The target is superoxide dismutase from flowering plants (Mesangiospermae).

Target sequence: MVKAVAVLGSSSGVAGTIFFTQEGDGPTTVTGNASGLKPGLHGFHVHALGDTTNGCMSTGPHFNPGGKEHGAPEDKNRHAGDLGNVTVADDGTVTFTIIDNQIPLTGANSIVGRAVVVHADPDDLGKGRLQ

Starting minibinder: QIDVKLEMRKMKRYFKKQGMKDQLRNFKRMERNNRARLERDIRAAYEYALKDAEENDDDEEFIRPSPIIFRVVDQ

Here is the predicted structure of the unmutated complex.
């Protein structure tokens, strides 16, 4: 079993922890908790680069080794980093679990050393591309 | 006590072993240009990983507090 961790934080008071676990070549289980977020839906993505020196701008695009389009987690046509939305409660907190097959912790497509981003706004789940 | 320099070497070995050339280049650049920030991030992640391992009494599997996913919240 391989484990990884991301520590959330921002100048705006967001804090939290996201753990990743993977057994063998199986799915990656993502278990997160966070506070200081606006209630409602927030886009949740893996970005290509683990460079946080200029906020999310330095992390690059959604992690996309397959050269695909933005989509929902259940779509075949999605970025590997497209993990959908997390739902923040009225008290500004969230606890969530995501199980996903496109964010491994080993191999060339490993997400270790990349960035996890909780966005201010909801993810459109790929629906904008149909316009 | 975490040995941050050791953990940084383990991360670079991990990137090499996995063939993650872009991540290795990025990590080395951060090491040169933003070392103090990188060390704080690695220390924080390692401490949370140790705390998680202790609370879950999870001693039979491979625990890697060194593999770190850096993150940003976009407000």
């Amino acid at each position: 079993m391989v484990k990884a961790v991301a520590v959330l934080g921002s100048s705006s008071g967001v804090a939290g922890t996201i753990f990743f676990t993977q057994e063998g070549d199986g799915p990656t289980t993502v278990t997160g908790n966070a506070s200081g977020l606006k209630p409602g839906l927030h886009g949740f993505h893996v970005h290509a680069l683990g460079d946080t020196t200029n906020g999310c701008m330095s992390t690059g695009p959604h992690f996309n080794p397959g050269g695909k389009e933005h989509g929902a987690p259940e779509d075949k046509n999605r970025h590997a980093g497209d993990l959908g939305n997390v739902t923040v409660a009225d008290d500004g907190t969230v606890t969530f679990t995501i199980i996903d097959n496109q964010i491994p912790l080993t191999g060339a497509n490993s997400i270790v050393g990349r960035a996890v981003v909780v966005h201010a706004d909801p993810d459109d789940l790929g629906k904008g591309r149909l316009q | 006590q975490i040995d941050v320099k050791l953990e940084m070497r383990k991360m670079k070995r991990y990137f090499k072993k996995q063939g993650m050339k872009d991540q290795l280049r990025n990590f080395k650049r951060m090491e040169r240009n933003n070392r103090a920030r990188l060390e704080r991030d690695i220390r924080a992640a390692y401490e949370y990983a140790l705390k998680d391992a202790e609370e879950n009494d999870d001693d039979e599997e491979f625990i890697r507090p060194s593999p770190i996913i850096f993150r940003v919240v976009d407000q």

All structures and effects on binding described here are computed predictions, untested by experiment.

The first mutant was Q18L+R64K. The binder's Q18, in helix 1, lay against the target's T106 and G107 and hydrogen-bonded to the backbone of G107 and A108, while R64, in helix 4, only grazed the target's K3. In predicted binding, the pair made the binder inferior to the reference, meaning the best design so far, which here was the starting one. The mutant could not be placed reliably on the target. Leucine may be a poor partner for a loop's polar backbone, but the two mutations' effects could not be separated.

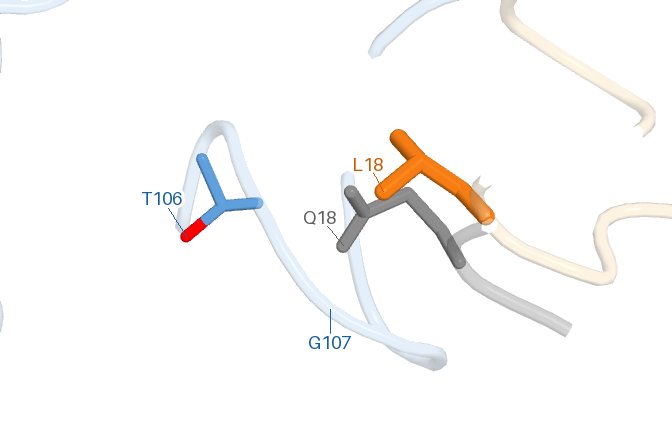
Q18L near the target's T106 and G107, with the old side chain in gray, the new one in orange and target residues in blue. Dashes in these pictures mark polar contacts in a single prediction; a bond that most other predictions lack is treated as absent in the text.

Q18S changed the same loop-binding glutamine on its own. It probably left the binder holding the target just as tightly. The short serine only brushed the target's G107 and A108, which suggested that glutamine's hydrogen bonds were dispensable, at least with a small polar replacement.

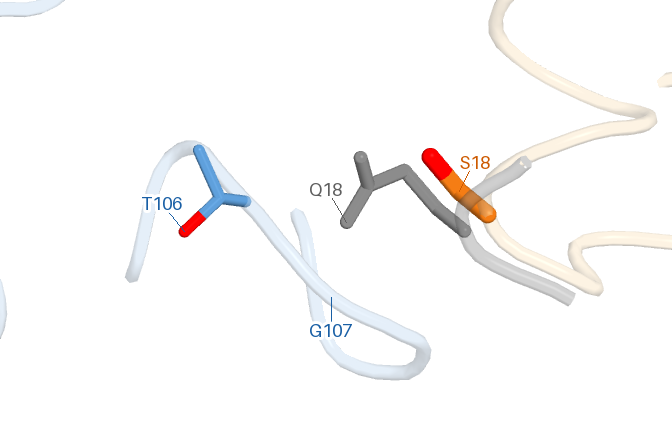
Q18S beside the target's T106 and G107.

A44S added a hydroxyl to a helix 3 alanine that made glancing contact with the target's V7. What it did to predicted binding was essentially nothing. Serine kept the same faint contact, so this marginal spot seemed to accept either small residue.

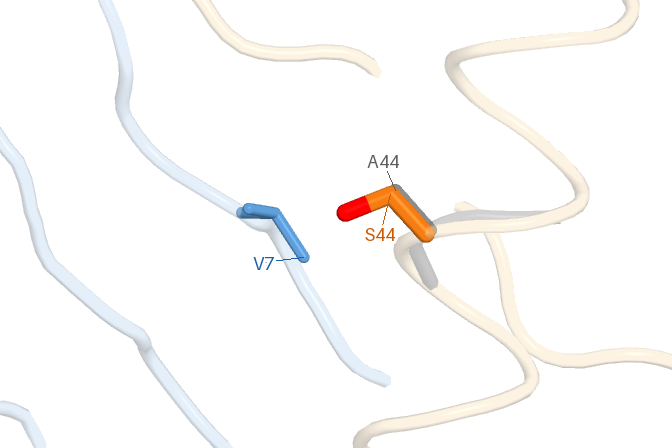
A44S with the target's V7.

F15K replaced a helix 1 phenylalanine that rested against the target's V112 and G113. This mutant was predicted to bind far less tightly than the reference, and no dependable bound structure emerged. Valine and glycine offer a ring a nonpolar surface to cover, but probably gave lysine's charge little in return.

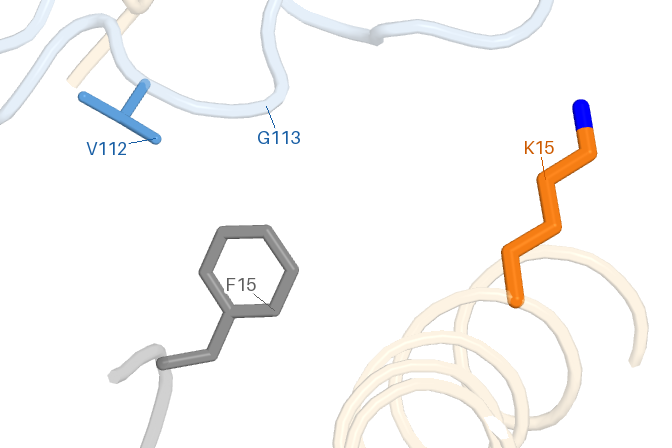
F15K laid onto the reference pose, with the target's V112 and G113.

R29L+F70D altered helix 2 and the binder's strand. R29 had formed a salt bridge with the target's D51, while F70 lay against the target's G50 and paired through its backbone with R114 and V116. Judged against the reference, the pair conferred diminished binding in the model, and the binder's placement became uncertain. Losing the salt bridge, trading a ring for a charge, or both could have been responsible.

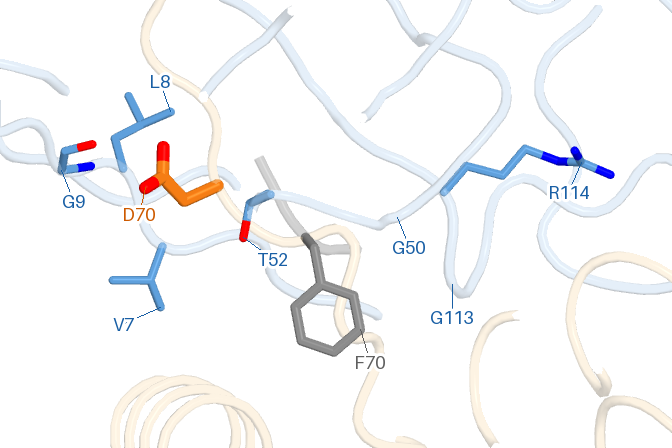
F70D laid onto the reference pose, with the target's V7, L8, G9, G50, T52, G113 and R114.

I68E changed a strand residue that met the target through a backbone hydrogen bond to G113. It presumably put the binder on par with the reference for binding. Glutamate made only light contact with the target's V7 and G113, and the hydrogen bond was no longer evident. The isoleucine side chain had apparently contributed little, leaving room for a charge.

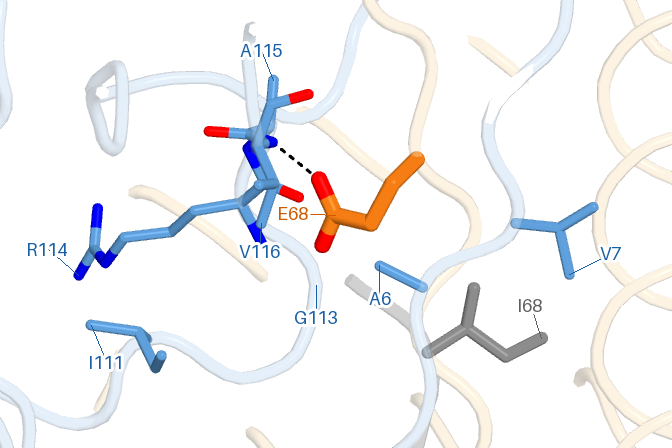
I68E, with the old binder laid onto the new pose, near the target's A6, V7, I111 and G113 through V116.

P67N+R71Q made two changes in the strand. P67 had leaned on the target's V112, and R71 had lain along the target's V7 and L8, hydrogen-bonding to the V7 backbone. The pair was expected to leave the binder bound much more tightly, and this mutant became the reference.

N67 sat against the target's A4, hydrogen-bonded to the K3 backbone and paired backbone to backbone with V5. Q71 stayed against V7 and L8 without the old hydrogen bond. Elsewhere, the binder's Q23 gained hydrogen bonds to the target's S110 and V112 backbone, while its Y14 lost hold of that loop. Proline lacks a backbone NH, so replacing it plausibly extended the strand pairing, although neither mutation was tried alone.

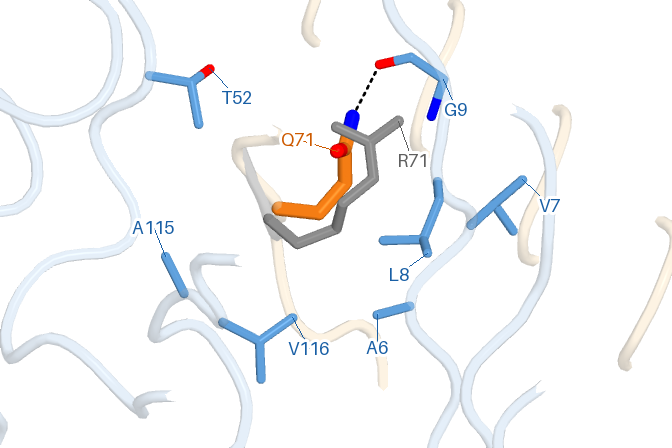
R71Q among the target's A6, V7, L8, G9, T52, A115 and V116.

D58T fell in a binder loop. D58 had formed a salt bridge with the target's K3 in the starting design, but had no lasting contact in the new reference. The computed effect on binding was negligible. Threonine also stayed clear of the target, so there was probably little to gain or lose.

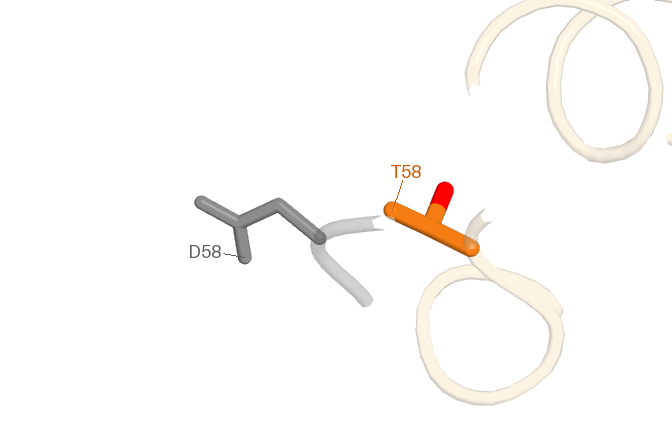
D58T, with the old binder laid onto the new pose and no target residue close enough to draw.

In F15D+M20F, the binder's F15 had been resting on the target's G113, and M20, in the loop after helix 1, had been skimming G107 and S110. The mutant was modeled as binding far less tightly than the reference and had no trustworthy pose. Together with F15K, this suggested that either charge suits position 15 poorly, though the bulkier ring at 20 may have contributed.

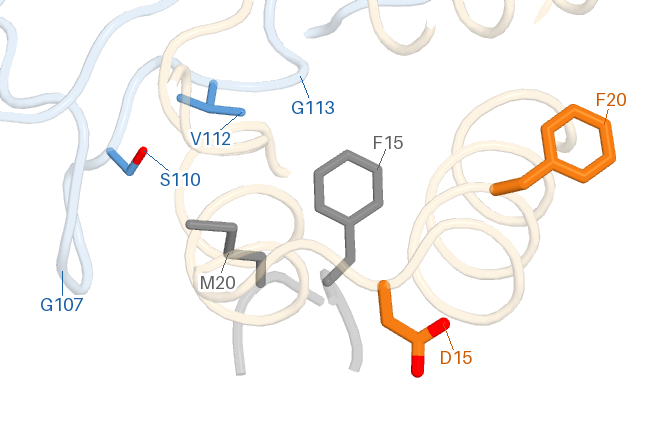
F15D+M20F laid onto the reference pose, with the target's G107, S110, V112 and G113.

F70D was then tried alone. In this reference, F70 nestled against the target's G50, G113 and A115, with its backbone paired to R114 and V116. The mutation conferred greatly diminished binding in the prediction. Aspartate merely grazed the target's A6, T52 and V116, and the backbone pairing at this position disappeared. The binder's A44, Y48 and V72 also lost contacts, although Y14 regained its own. A small charged group probably could not replace a ring over this nonpolar patch.

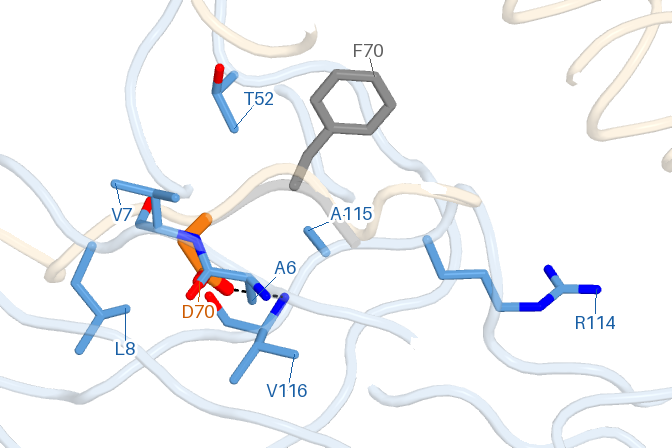
F70D with the target's A6, V7, L8, T52, R114, A115 and V116.

F70Y kept that ring over the target's G50, G113 and A115 and added a hydroxyl. In terms of binding, it presumably made the binder inferior to the reference. The pose shifted, leaving tyrosine against the target's A6 and V116, and the backbone pairing at binder positions 68 and 70 was lost. Helix 1 gained some contacts while helix 3 lost some. The site seemed to want a ring without a polar tip or extra length.

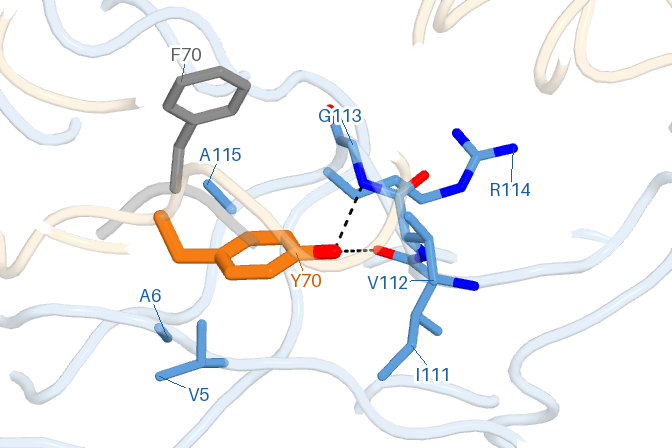
F70Y with the target's V5, A6 and I111 through A115.

I69W enlarged a strand residue that was tucked among the target's A4, A6, F20, I111, A115 and V116 and paired with the V5 backbone. It probably left the binder holding the target less tightly. The pose moved, tryptophan only skimmed the target's G113 through V116, and the binder's N67 lost its pairing with V5. The pocket was likely too tight for so large a ring, hydrophobic though it is.

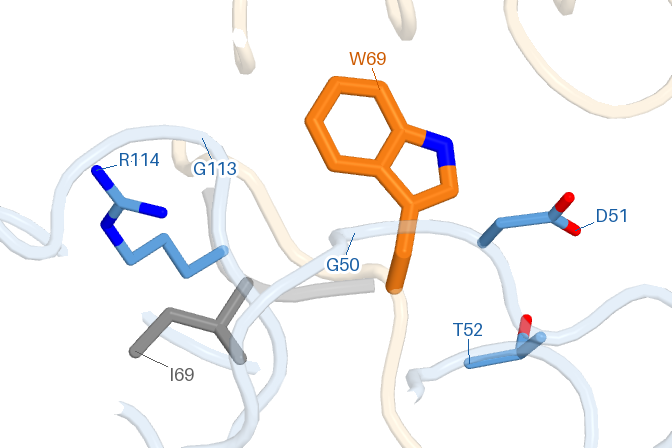
I69W, with the old binder laid onto the new pose, near the target's G50, D51, T52, G113 and R114.

I63E+S66W changed a helix 4 isoleucine that covered the target's K3, A4, V5 and F19, and a loop serine that just reached V112. Predicted binding was essentially unchanged. E63 made no stable contact, but W66 settled against the target's K3, V5 and F19. Tryptophan may have taken over the surface that isoleucine vacated, with the gain offsetting the loss.

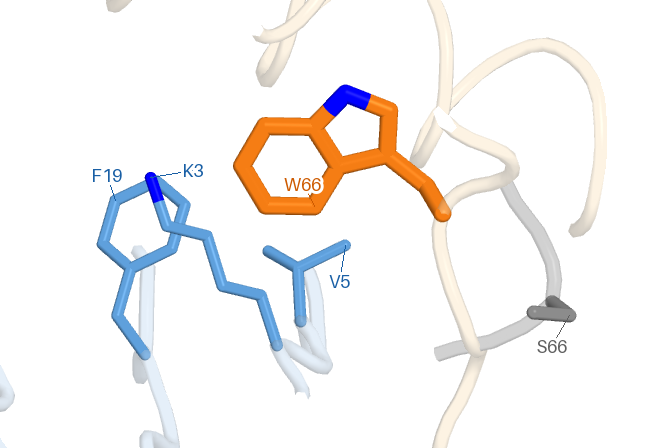
S66W, with the old binder laid onto the new pose, beside the target's K3, V5 and F19.

P65K replaced a helix 4 proline with no persistent target contact. This mutant was predicted to bind more tightly than the reference and took its place. Lysine only brushed the target's K3. The binder's Y14 and F15 regained contact with V112, while its D52 lost a salt bridge to K3 and other helix 3 contacts fell away. Removing proline may have relaxed the backbone leading into the strand, but the contacts gave no clear explanation.

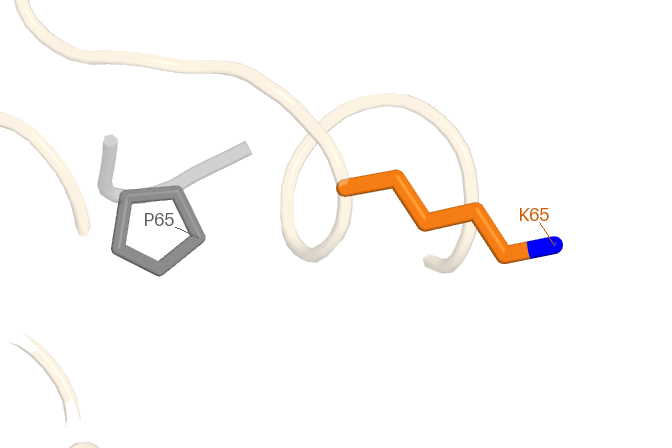
P65K, with the old binder laid onto the new pose and no target residue close enough to draw.

E7Q removed a charge from a helix 1 residue that stood clear of the target. Judged against the reference, it conferred improved binding in the model and was carried forward. Q7 made no steady contact either. The binder's M11 now met the target's V112, and its Q23 and N26 hydrogen-bonded to the backbone of A48 and G50, while a few other contacts lapsed. Any benefit was presumably indirect.

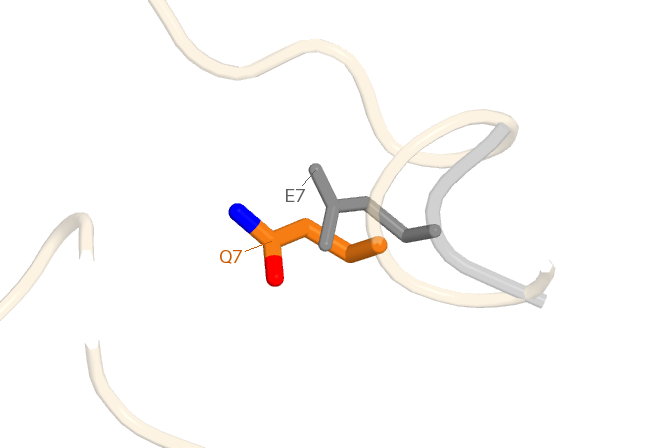
E7Q, with no target residue close enough to draw.

R35G removed a helix 3 side chain that had no regular contact with the target. It presumably left binding on par with the reference, which was retained. Glycine also stayed off the target. The binder's M11, Q23 and N26 lost their newly gained contacts, and Q23 turned to the target's G113 and R114, suggesting that those particular contacts were not essential.

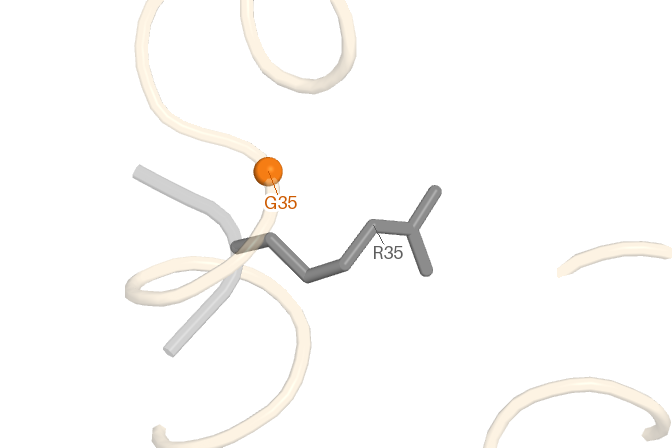
R35G, with no target residue close enough to draw.

The best design overall was E7Q+P65K+P67N+R71Q, with a confidently modeled interface and much better predicted binding than the starting design.

Final sequence: QIDVKLQMRKMKRYFKKQGMKDQLRNFKRMERNNRARLERDIRAAYEYALKDAEENDDDEEFIRKSNIIFQVVDQ

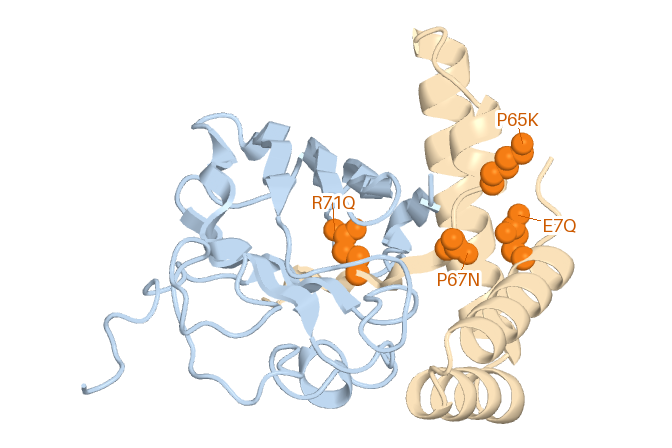
The whole final complex, with the target in pale blue, the binder in pale orange and side chains that differ from the start as orange spheres.

The predictions favored a binder whose strand, residues 67 to 74, paired with the target's backbone on both sides, along K3 to V7 and G113 to A120. They preferred a compact hydrophobic side chain at binder position 69, in the pocket around the target's F20 and I111, and phenylalanine at 70, over G50, G113 and A115. They also favored phenylalanine at 15 against the target's V112 and G113, and asparagine at 67 together with glutamine at 71.

Lysine in place of proline at 65 and glutamine at 7 helped predicted binding for less clear reasons. Nonpolar cover for the target's V5 and F19 seemed able to come from binder position 63 or 66, and positions 18, 35, 44, 58 and 68 each tolerated a substitution. The changes to avoid, by these predictions, were a charge at 15, aspartate or even tyrosine at 70, and tryptophan's bulk at 69.